# Swapping residues in a nanobody against a Streptomyces DUF6415 protein

The target is a DUF6415 family natural product biosynthesis protein from Streptomyces chartreusis.

Target sequence: MSTAHEDTDTHARGPAAMRATVSWFLDQRTLPRHETLKLWDQDLAGFLRQLIPAIEELAASLPPGDVSGRVASVAVGEARARLHEPEAAGLHGETERVKRLARSVVSLCDQHATLTALRMCLTCDKPIKSDEAPVP

Starting nanobody, numbered sequentially: EVQLAESGGGLVEPGGSLRLSCAASGRDFIVLRMGWGRQAPGKQRELVATISLSGITTYVDSVKGRFTISRDNAKNTVYLQMNSLKPEDTAVYYCNAVAVTPDQPGEESWGQGTQVTVSS

Folding the sequences together gives this model.
């Protein structure tokens, strides 16, 4: 039985930090060992379980029918489906399953950034600059 | 190879608090599972708190509710906040790191240790 609250560090769960960690994993060229792959599976699922509700909350704050909200909902649906995929029989197949989880983490981190910027624009009543320029 | 440097130990009265820090170098911190162990005189070293890549924490029962592990990926640092300290918490505290690289088993590293003494 899992505890309801096991972590207390928001720095470890920030979307930018998640994205960096997972991108590092995806950039590796070697086939992971089974034990290492199990640890990544756990952490990637942990990242998704943090991102999914955050994204759903942000999307709910957008106007109904917003394109970015709809794109985010599709990405969340895909991430949920990947969380339910069964373990593969061999190491190669299991590596591909875990990489699918990793790609969903990257996707949801990107959706989180997009939705956060849109929410800030709507609440601050200022024009949104490009992604290269932060809004005060 | 991961290099670990602990700090923040010292002498404290029962019921007091200390915050230990551990700076990591030599590998990408973002793929290290981090932890703290302790070794009291005449006892084996025990792992008392861990924090995963995603921030999931675990604690042994004797410190649960009193100790908090956290990590700061921007500073390559892990912390152990120790509250409500008891004399039985007296030990050398060691930082622990397990590298989760895809092509190797988790390589485990330990720091040099920092002394924590809880006494009247």
């Amino acid at each position: 039985m899992s505890t309801a609250h096991e972590d207390t560090d928001t720095h470890a769960r920030g979307p930018a930090a998640m994205r960096a960690t997972v991108s590092w994993f995806l950039d590796q060229r070697t086939l992971p060992r089974h034990e290492t792959l199990k640890l990544w599976d756990q952490d990637l699922a942990g990242f998704l379980r943090q991102l999914i509700p955050a994204i759903e909350e942000l999307a709910a704050s957008l106007p109904p029918g917003d394109v970015s909200g709809r794109v985010a909902s599709v990405a969340v649906g895909e991430a949920r489906a990947r969380l339910h995929e069964p373990e593969a029989a061999g190491l190669h197949g299991e590596t591909e399953r875990v990489k699918r989880l990793a790609r969903s983490v990257v996707s949801l981190c990107d959706q989180h950034a997009t939705l956060t910027a849109l929410r800030m624009c709507l609440t601050c009543d200022k024009p949104i600059k490009s992604d290269e320029a932060p809004v005060p | 190879e991961v290099q670990l440097a602990e700090s923040g130990g010292g002498l404290v009265e029962p019921g007091g608090s200390l915050r230990l820090s551990c700076a990591a170098s030599g590998r990408d911190f973002i793929v290290l599972r981090m932890g703290w162990g302790r070794q009291a005189p005449g006892k084996q070293r025990e792992l008392v708190a861990t924090i995963s890549l995603s921030g999931i924490t675990t604690y042994v029962d004797s410190v649960k509710g009193r100790f908090t592990i956290s990590r700061d990926n921007a500073k390559n640092t892990v912390y152990l906040q120790m509250n409500s300290l008891k004399p039985e918490d007296t030990a050398v505290y060691y930082c622990n790191a397990v590298a989760v690289t895809p092509d190797q088993p988790g390589e485990e590293s330990w720091g040099q240790g920092t002394q924590v003494t809880v006494s009247s």

All structures and outcomes here come from computation, not from experiment.

## Arginine 33 to valine

The binder's Arg33, in CDR1, forms a salt bridge with target Asp43 and rests against Leu39. Can valine stand in?

Result: The variant is a far poorer predicted binder, with no reliable pose. Short, uncharged valine cannot pair with Asp43, which probably explains the drop.

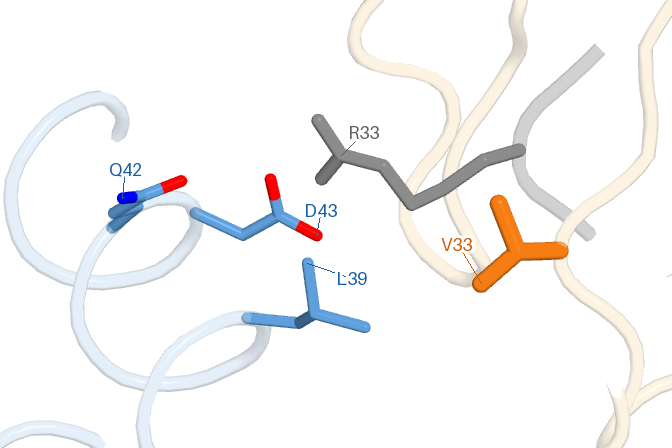
Arginine 33 to valine near Leu39, Gln42 and Asp43, with the old side chain gray, the new one orange and target residues blue. Throughout, dashed lines are the polar contacts of just the one model drawn; a bond that most other predictions lack is treated as absent in the text.

## Isoleucine 30 to threonine

Ile30, also in CDR1, lies against target Ala20 and Thr21, with a backbone hydrogen bond to the latter. What does a polar side chain do here?

Result: Binding is predicted to weaken. Threonine hydrogen-bonds to Thr21, but the pose shifts and binder Val31 leaves target Trp24. Here the lost packing seems to outweigh the polar contact.

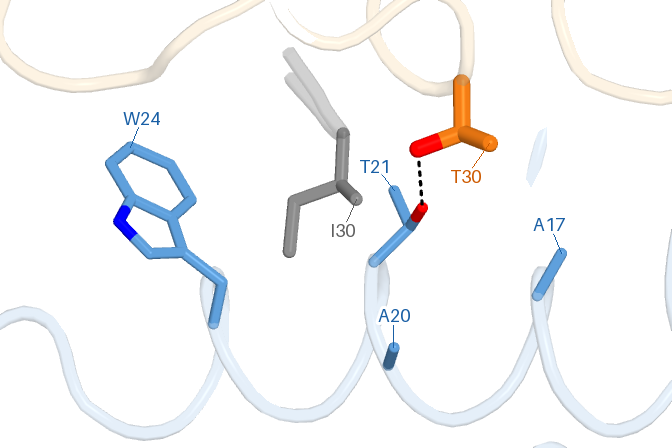
Isoleucine 30 to threonine beside Ala20, Thr21 and Trp24.

## Serine 54 to glycine

In CDR2, Ser54 hydrogen-bonds to target Asp43 and Gln50 and nestles against Gly46 and Phe47. Does its small side chain matter?

Result: The swap is predicted to destabilize the complex severely, and no dependable pose emerges. Glycine lacks the hydroxyl for Asp43 and may also loosen the loop.

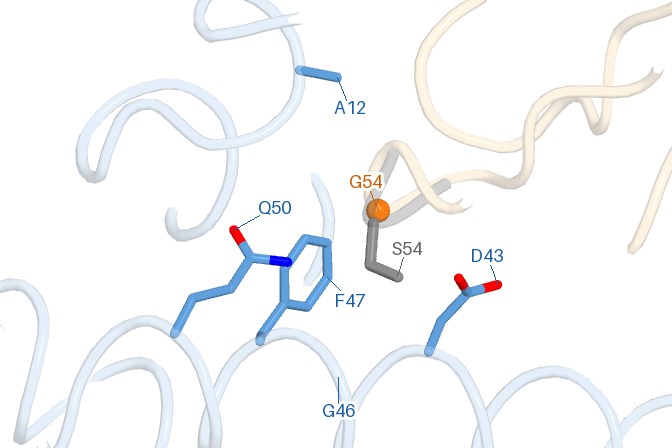
Serine 54 to glycine, overlaid on the earlier pose near Asp43, Phe47 and Gln50.

## Isoleucine 56 to proline, aspartate 103 to isoleucine

Ile56 in CDR2 has no lasting contact, while Asp103 in CDR3 touches target Thr30. What happens when both change?

Result: The pair is predicted to be harmless, but no improvement. Neither new residue holds onto the target. The pose shifts, and CDR1's gains, including Leu32 against target Leu39 and Trp40, may offset its losses. The starting design remains the current lead.

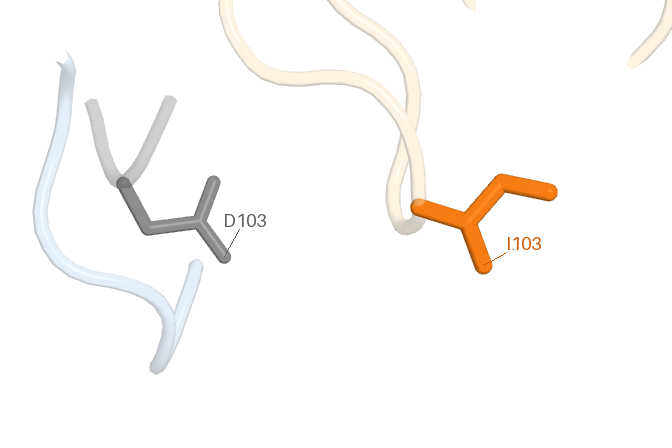
Aspartate 103 to isoleucine, with the old binder overlaid on the new pose and no target residue close enough to draw.

## Isoleucine 30 to serine

Can serine take over from Ile30 against target Ala20 and Thr21?

Result: This variant is expected to be a weaker binder. Serine only grazes target Arg13 and Thr21, and is probably too small to replace the packing.

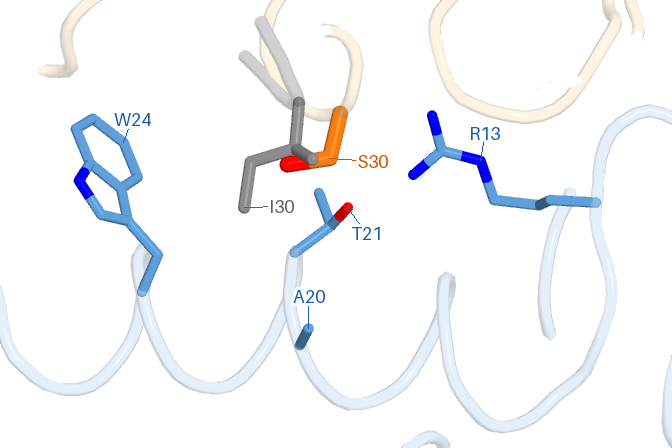
Isoleucine 30 to serine near Arg13, Ala20, Thr21 and Trp24.

## Glycine 106 to leucine

Gly106 in CDR3 makes no consistent contact with the target. What does adding a side chain do?

Result: The variant is predicted to bind more tightly and becomes the current lead. Leu106 settles against target Glu35 and Leu39, with a backbone hydrogen bond to Glu35. Binder Pro102 and Asp103 gain hydrogen bonds, though Ile30 loses target Ala20. Leucine likely covers helix surface that glycine left bare.

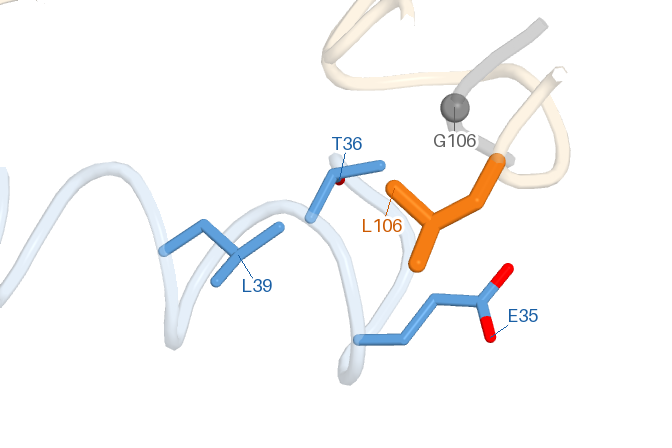
Glycine 106 to leucine beside Glu35, Thr36 and Leu39.

## Isoleucine 30 to valine, serine 54 to glycine

In the current lead, Ile30 touches target Thr21 and Trp24, and Ser54 bonds to Asp43 and Gln50. How does trimming both play out?

Result: Much weaker binding is predicted. Val30 keeps only Trp24, Gly54 loses its hydrogen bonds, and neighboring Leu53 lets go of target Asp43. Glycine is the likelier culprit, given its earlier effect alone.

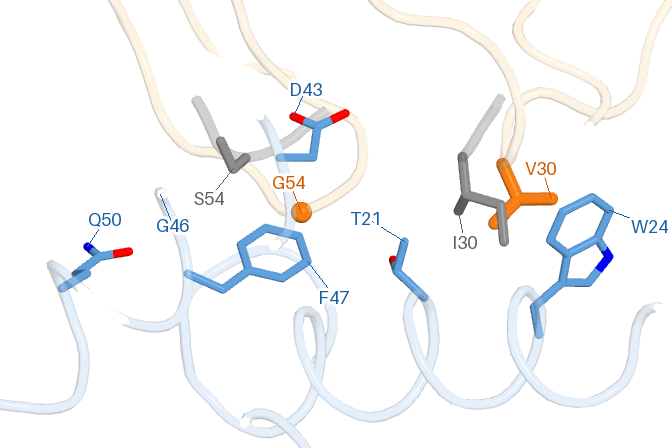
Serine 54 to glycine and isoleucine 30 to valine, with Thr21, Trp24, Asp43 and Gln50.

## Arginine 33 to leucine, leucine 53 to lysine

Binder Arg33 pairs with target Asp43, while Leu53 sits against Trp40 and Asp43. Can the positive charge move to CDR2?

Result: The swaps are predicted to be very harmful, leaving no trustworthy pose. Losing the salt bridge and crowding a charge against Trp40 could both contribute.

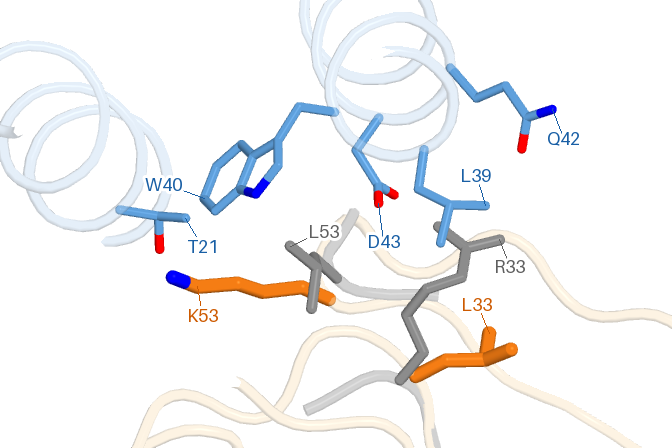
Arginine 33 to leucine and leucine 53 to lysine, overlaid on the earlier pose near Leu39, Trp40 and Asp43.

## Valine 31 to isoleucine

Val31 in CDR1 now leans on target Trp24 alone. What difference does one more carbon make?

Result: The swap is predicted to stabilize the complex and joins the current lead. Ile31 reaches both Trp24 and Trp40, apparently filling the nonpolar space between their rings.

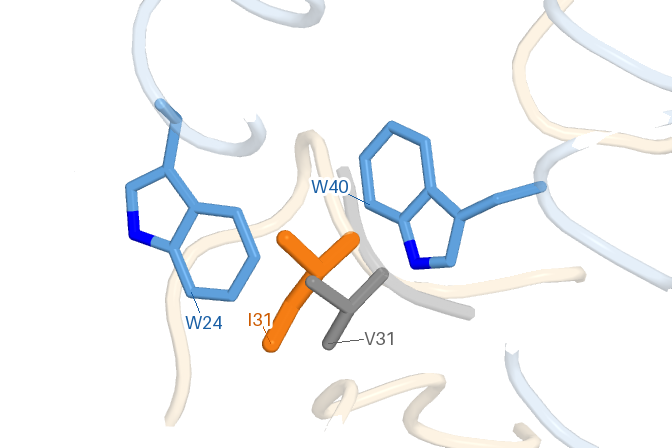
Valine 31 to isoleucine with Trp24 and Trp40.

## Glycine 55 to glutamate

Gly55 in CDR2 has no regular partner on the target. Does a negative charge change anything?

Result: Predicted binding is essentially unchanged, so the swap is not kept. Glu55 forms a salt bridge with Arg13 in a target loop, but such a pair may barely repay the cost of shedding water.

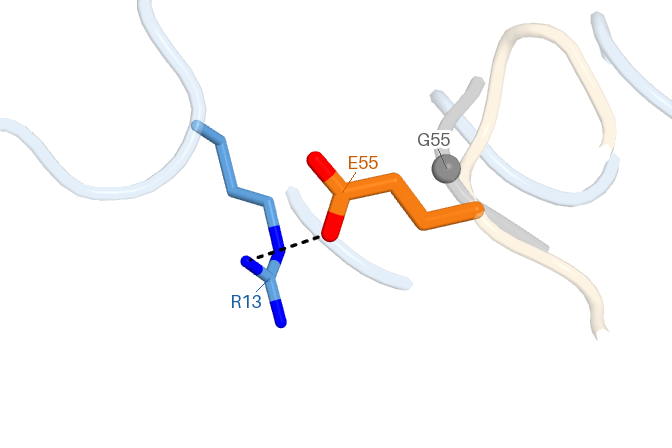
Glycine 55 to glutamate with Arg13.

## Isoleucine 30 to threonine, alanine 99 to proline

Ile30 now rests on target Thr21, and Ala99 in CDR3 makes no persistent contact. How do these swaps fare together?

Result: The variant is a better predicted binder, and both swaps enter the current lead. Binder Thr30 hydrogen-bonds to target Thr21 and stays snug against it, while Leu106 gains target Thr36. Pro99 stays off the target but may stiffen CDR3. Threonine alone was predicted to hurt the starting design, so context seems to matter, and neither swap can take sole credit.

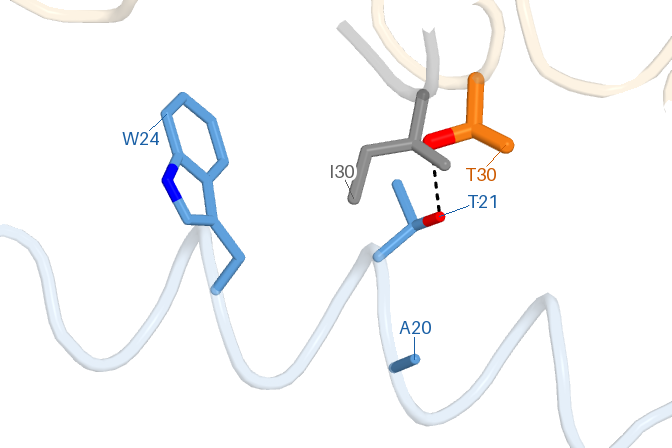
Isoleucine 30 to threonine beside Ala20, Thr21 and Trp24.

## Isoleucine 31 to valine

Ile31 spans target Trp24 and Trp40. Would valine do as well in this newer setting?

Result: The reversal is expected to give a weaker binder. Valine keeps Trp24 but loses Trp40, supporting the idea that isoleucine's reach matters.

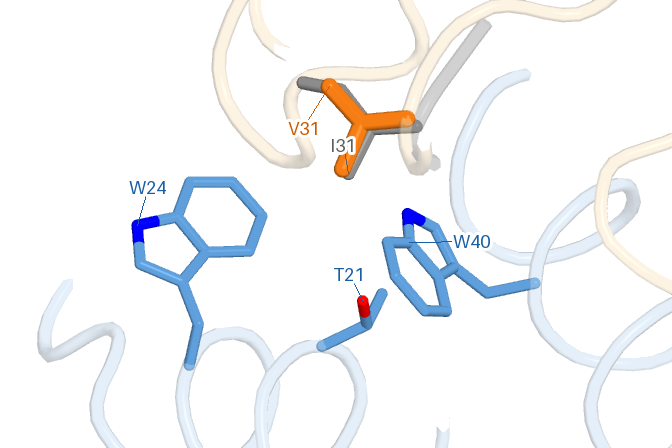
Isoleucine 31 to valine near Thr21, Trp24 and Trp40.

## Arginine 33 to leucine, glutamine 104 to glutamate

Binder Arg33 holds target Asp43, and Gln104 in CDR3 just brushes the target's own Arg33 and Thr36. What follows from replacing both?

Result: This is a far poorer predicted binder, without a credible pose. Every variant lacking the binder's arginine has fared this way, implicating the salt bridge, though glutamate's own effect is unknown.

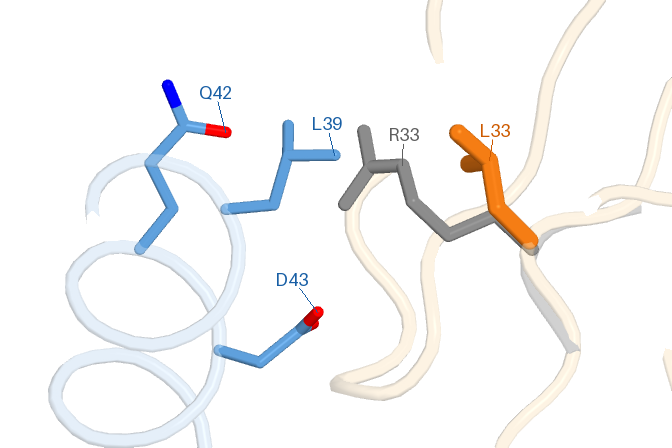
Arginine 33 to leucine, overlaid on the earlier pose near Leu39, Gln42 and Asp43.

## Serine 54 to aspartate

Ser54 bonds to target Asp43 and Gln50, close against Gly46 and Phe47. Does another polar residue fit?

Result: The complex is predicted to be greatly destabilized, and its pose is uncertain. Like glycine, aspartate lacks the hydroxyl, and it probably repels Asp43 too.

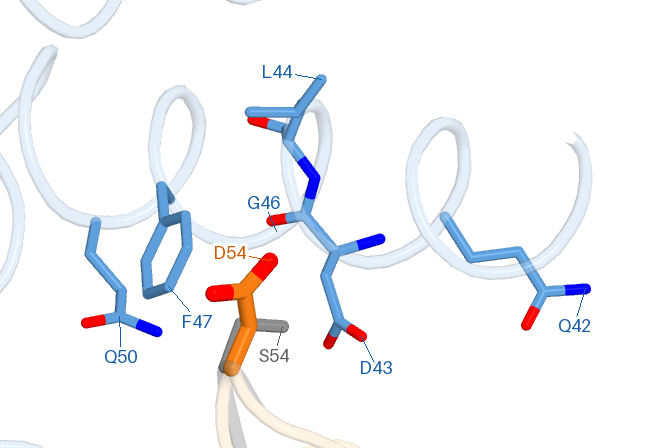
Serine 54 to aspartate, overlaid on the earlier pose near Asp43, Gly46, Phe47 and Gln50.

## Proline 102 to glutamate

Pro102 in CDR3 tucks among target Trp24, Phe25, Gln28 and Pro32, with backbone hydrogen bonds to target Arg33 and Thr36. How does glutamate behave there?

Result: It is predicted to bind far more weakly. Glu102 gains a hydrogen bond to target Thr30 but loses both aromatic contacts and both backbone bonds, and binder Val100 loses its bond to Trp40. The pocket seems to prefer a rigid, nonpolar ring.

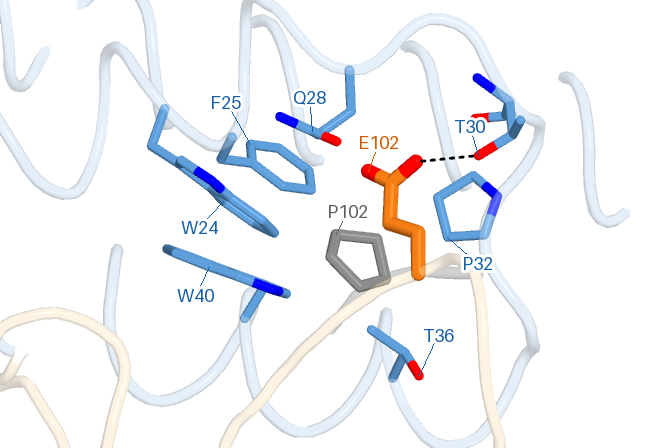
Proline 102 to glutamate among Trp24, Phe25, Gln28, Thr30 and Pro32.

## Serine 52 to alanine

Ser52 in CDR2 hydrogen-bonds to target Asp43. Is its hydroxyl dispensable?

Result: The swap is predicted to be harmful. Alanine scarcely reaches Asp43, so the missing bond is the likely cause.

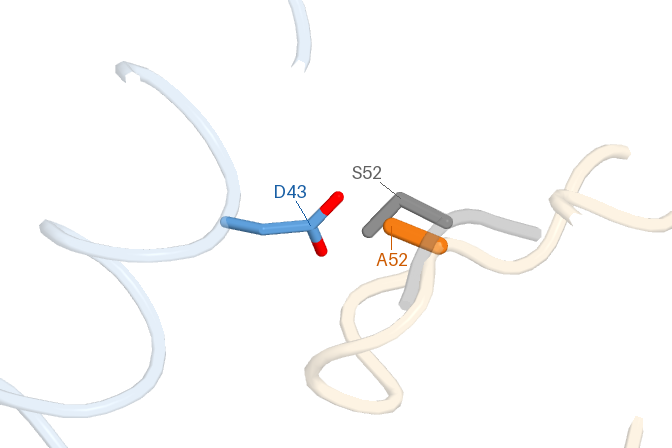
Serine 52 to alanine beside Asp43.

## What this target wants

The best design carries isoleucine 30 to threonine, valine 31 to isoleucine, alanine 99 to proline and glycine 106 to leucine. It is a far better predicted binder than the start, with a confidently modelled interface.

Its sequence: EVQLAESGGGLVEPGGSLRLSCAASGRDFTILRMGWGRQAPGKQRELVATISLSGITTYVDSVKGRFTISRDNAKNTVYLQMNSLKPEDTAVYYCNAVPVTPDQPLEESWGQGTQVTVSS

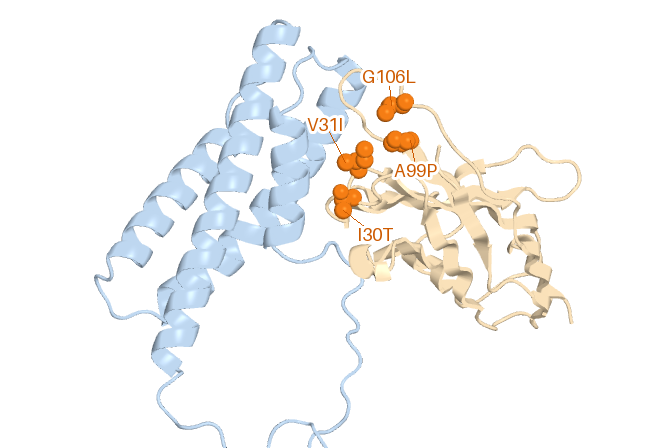
The whole final complex, with the target pale blue, the binder pale orange and side chains that differ from the start as orange spheres.

The predictions favor surrounding target Asp43 with a positive charge from binder Arg33 and small hydroxyl side chains from Ser52 and Ser54. Elsewhere they favor nonpolar packing: binder Ile31 across target Trp24 and Trp40, Pro102 against Trp24 and Phe25, and Leu106 along Glu35, Thr36 and Leu39. Binder Leu53 and Val100 also cover Trp40, though neither was changed alone. Threonine at binder position 30 is favored only in the later design, alongside Pro99.

The predictions argue against removing any of those partners of Asp43, placing an acid beside it, shortening Ile31 or putting glutamate in the Pro102 pocket. An extra salt bridge to target Arg13 offers no expected gain.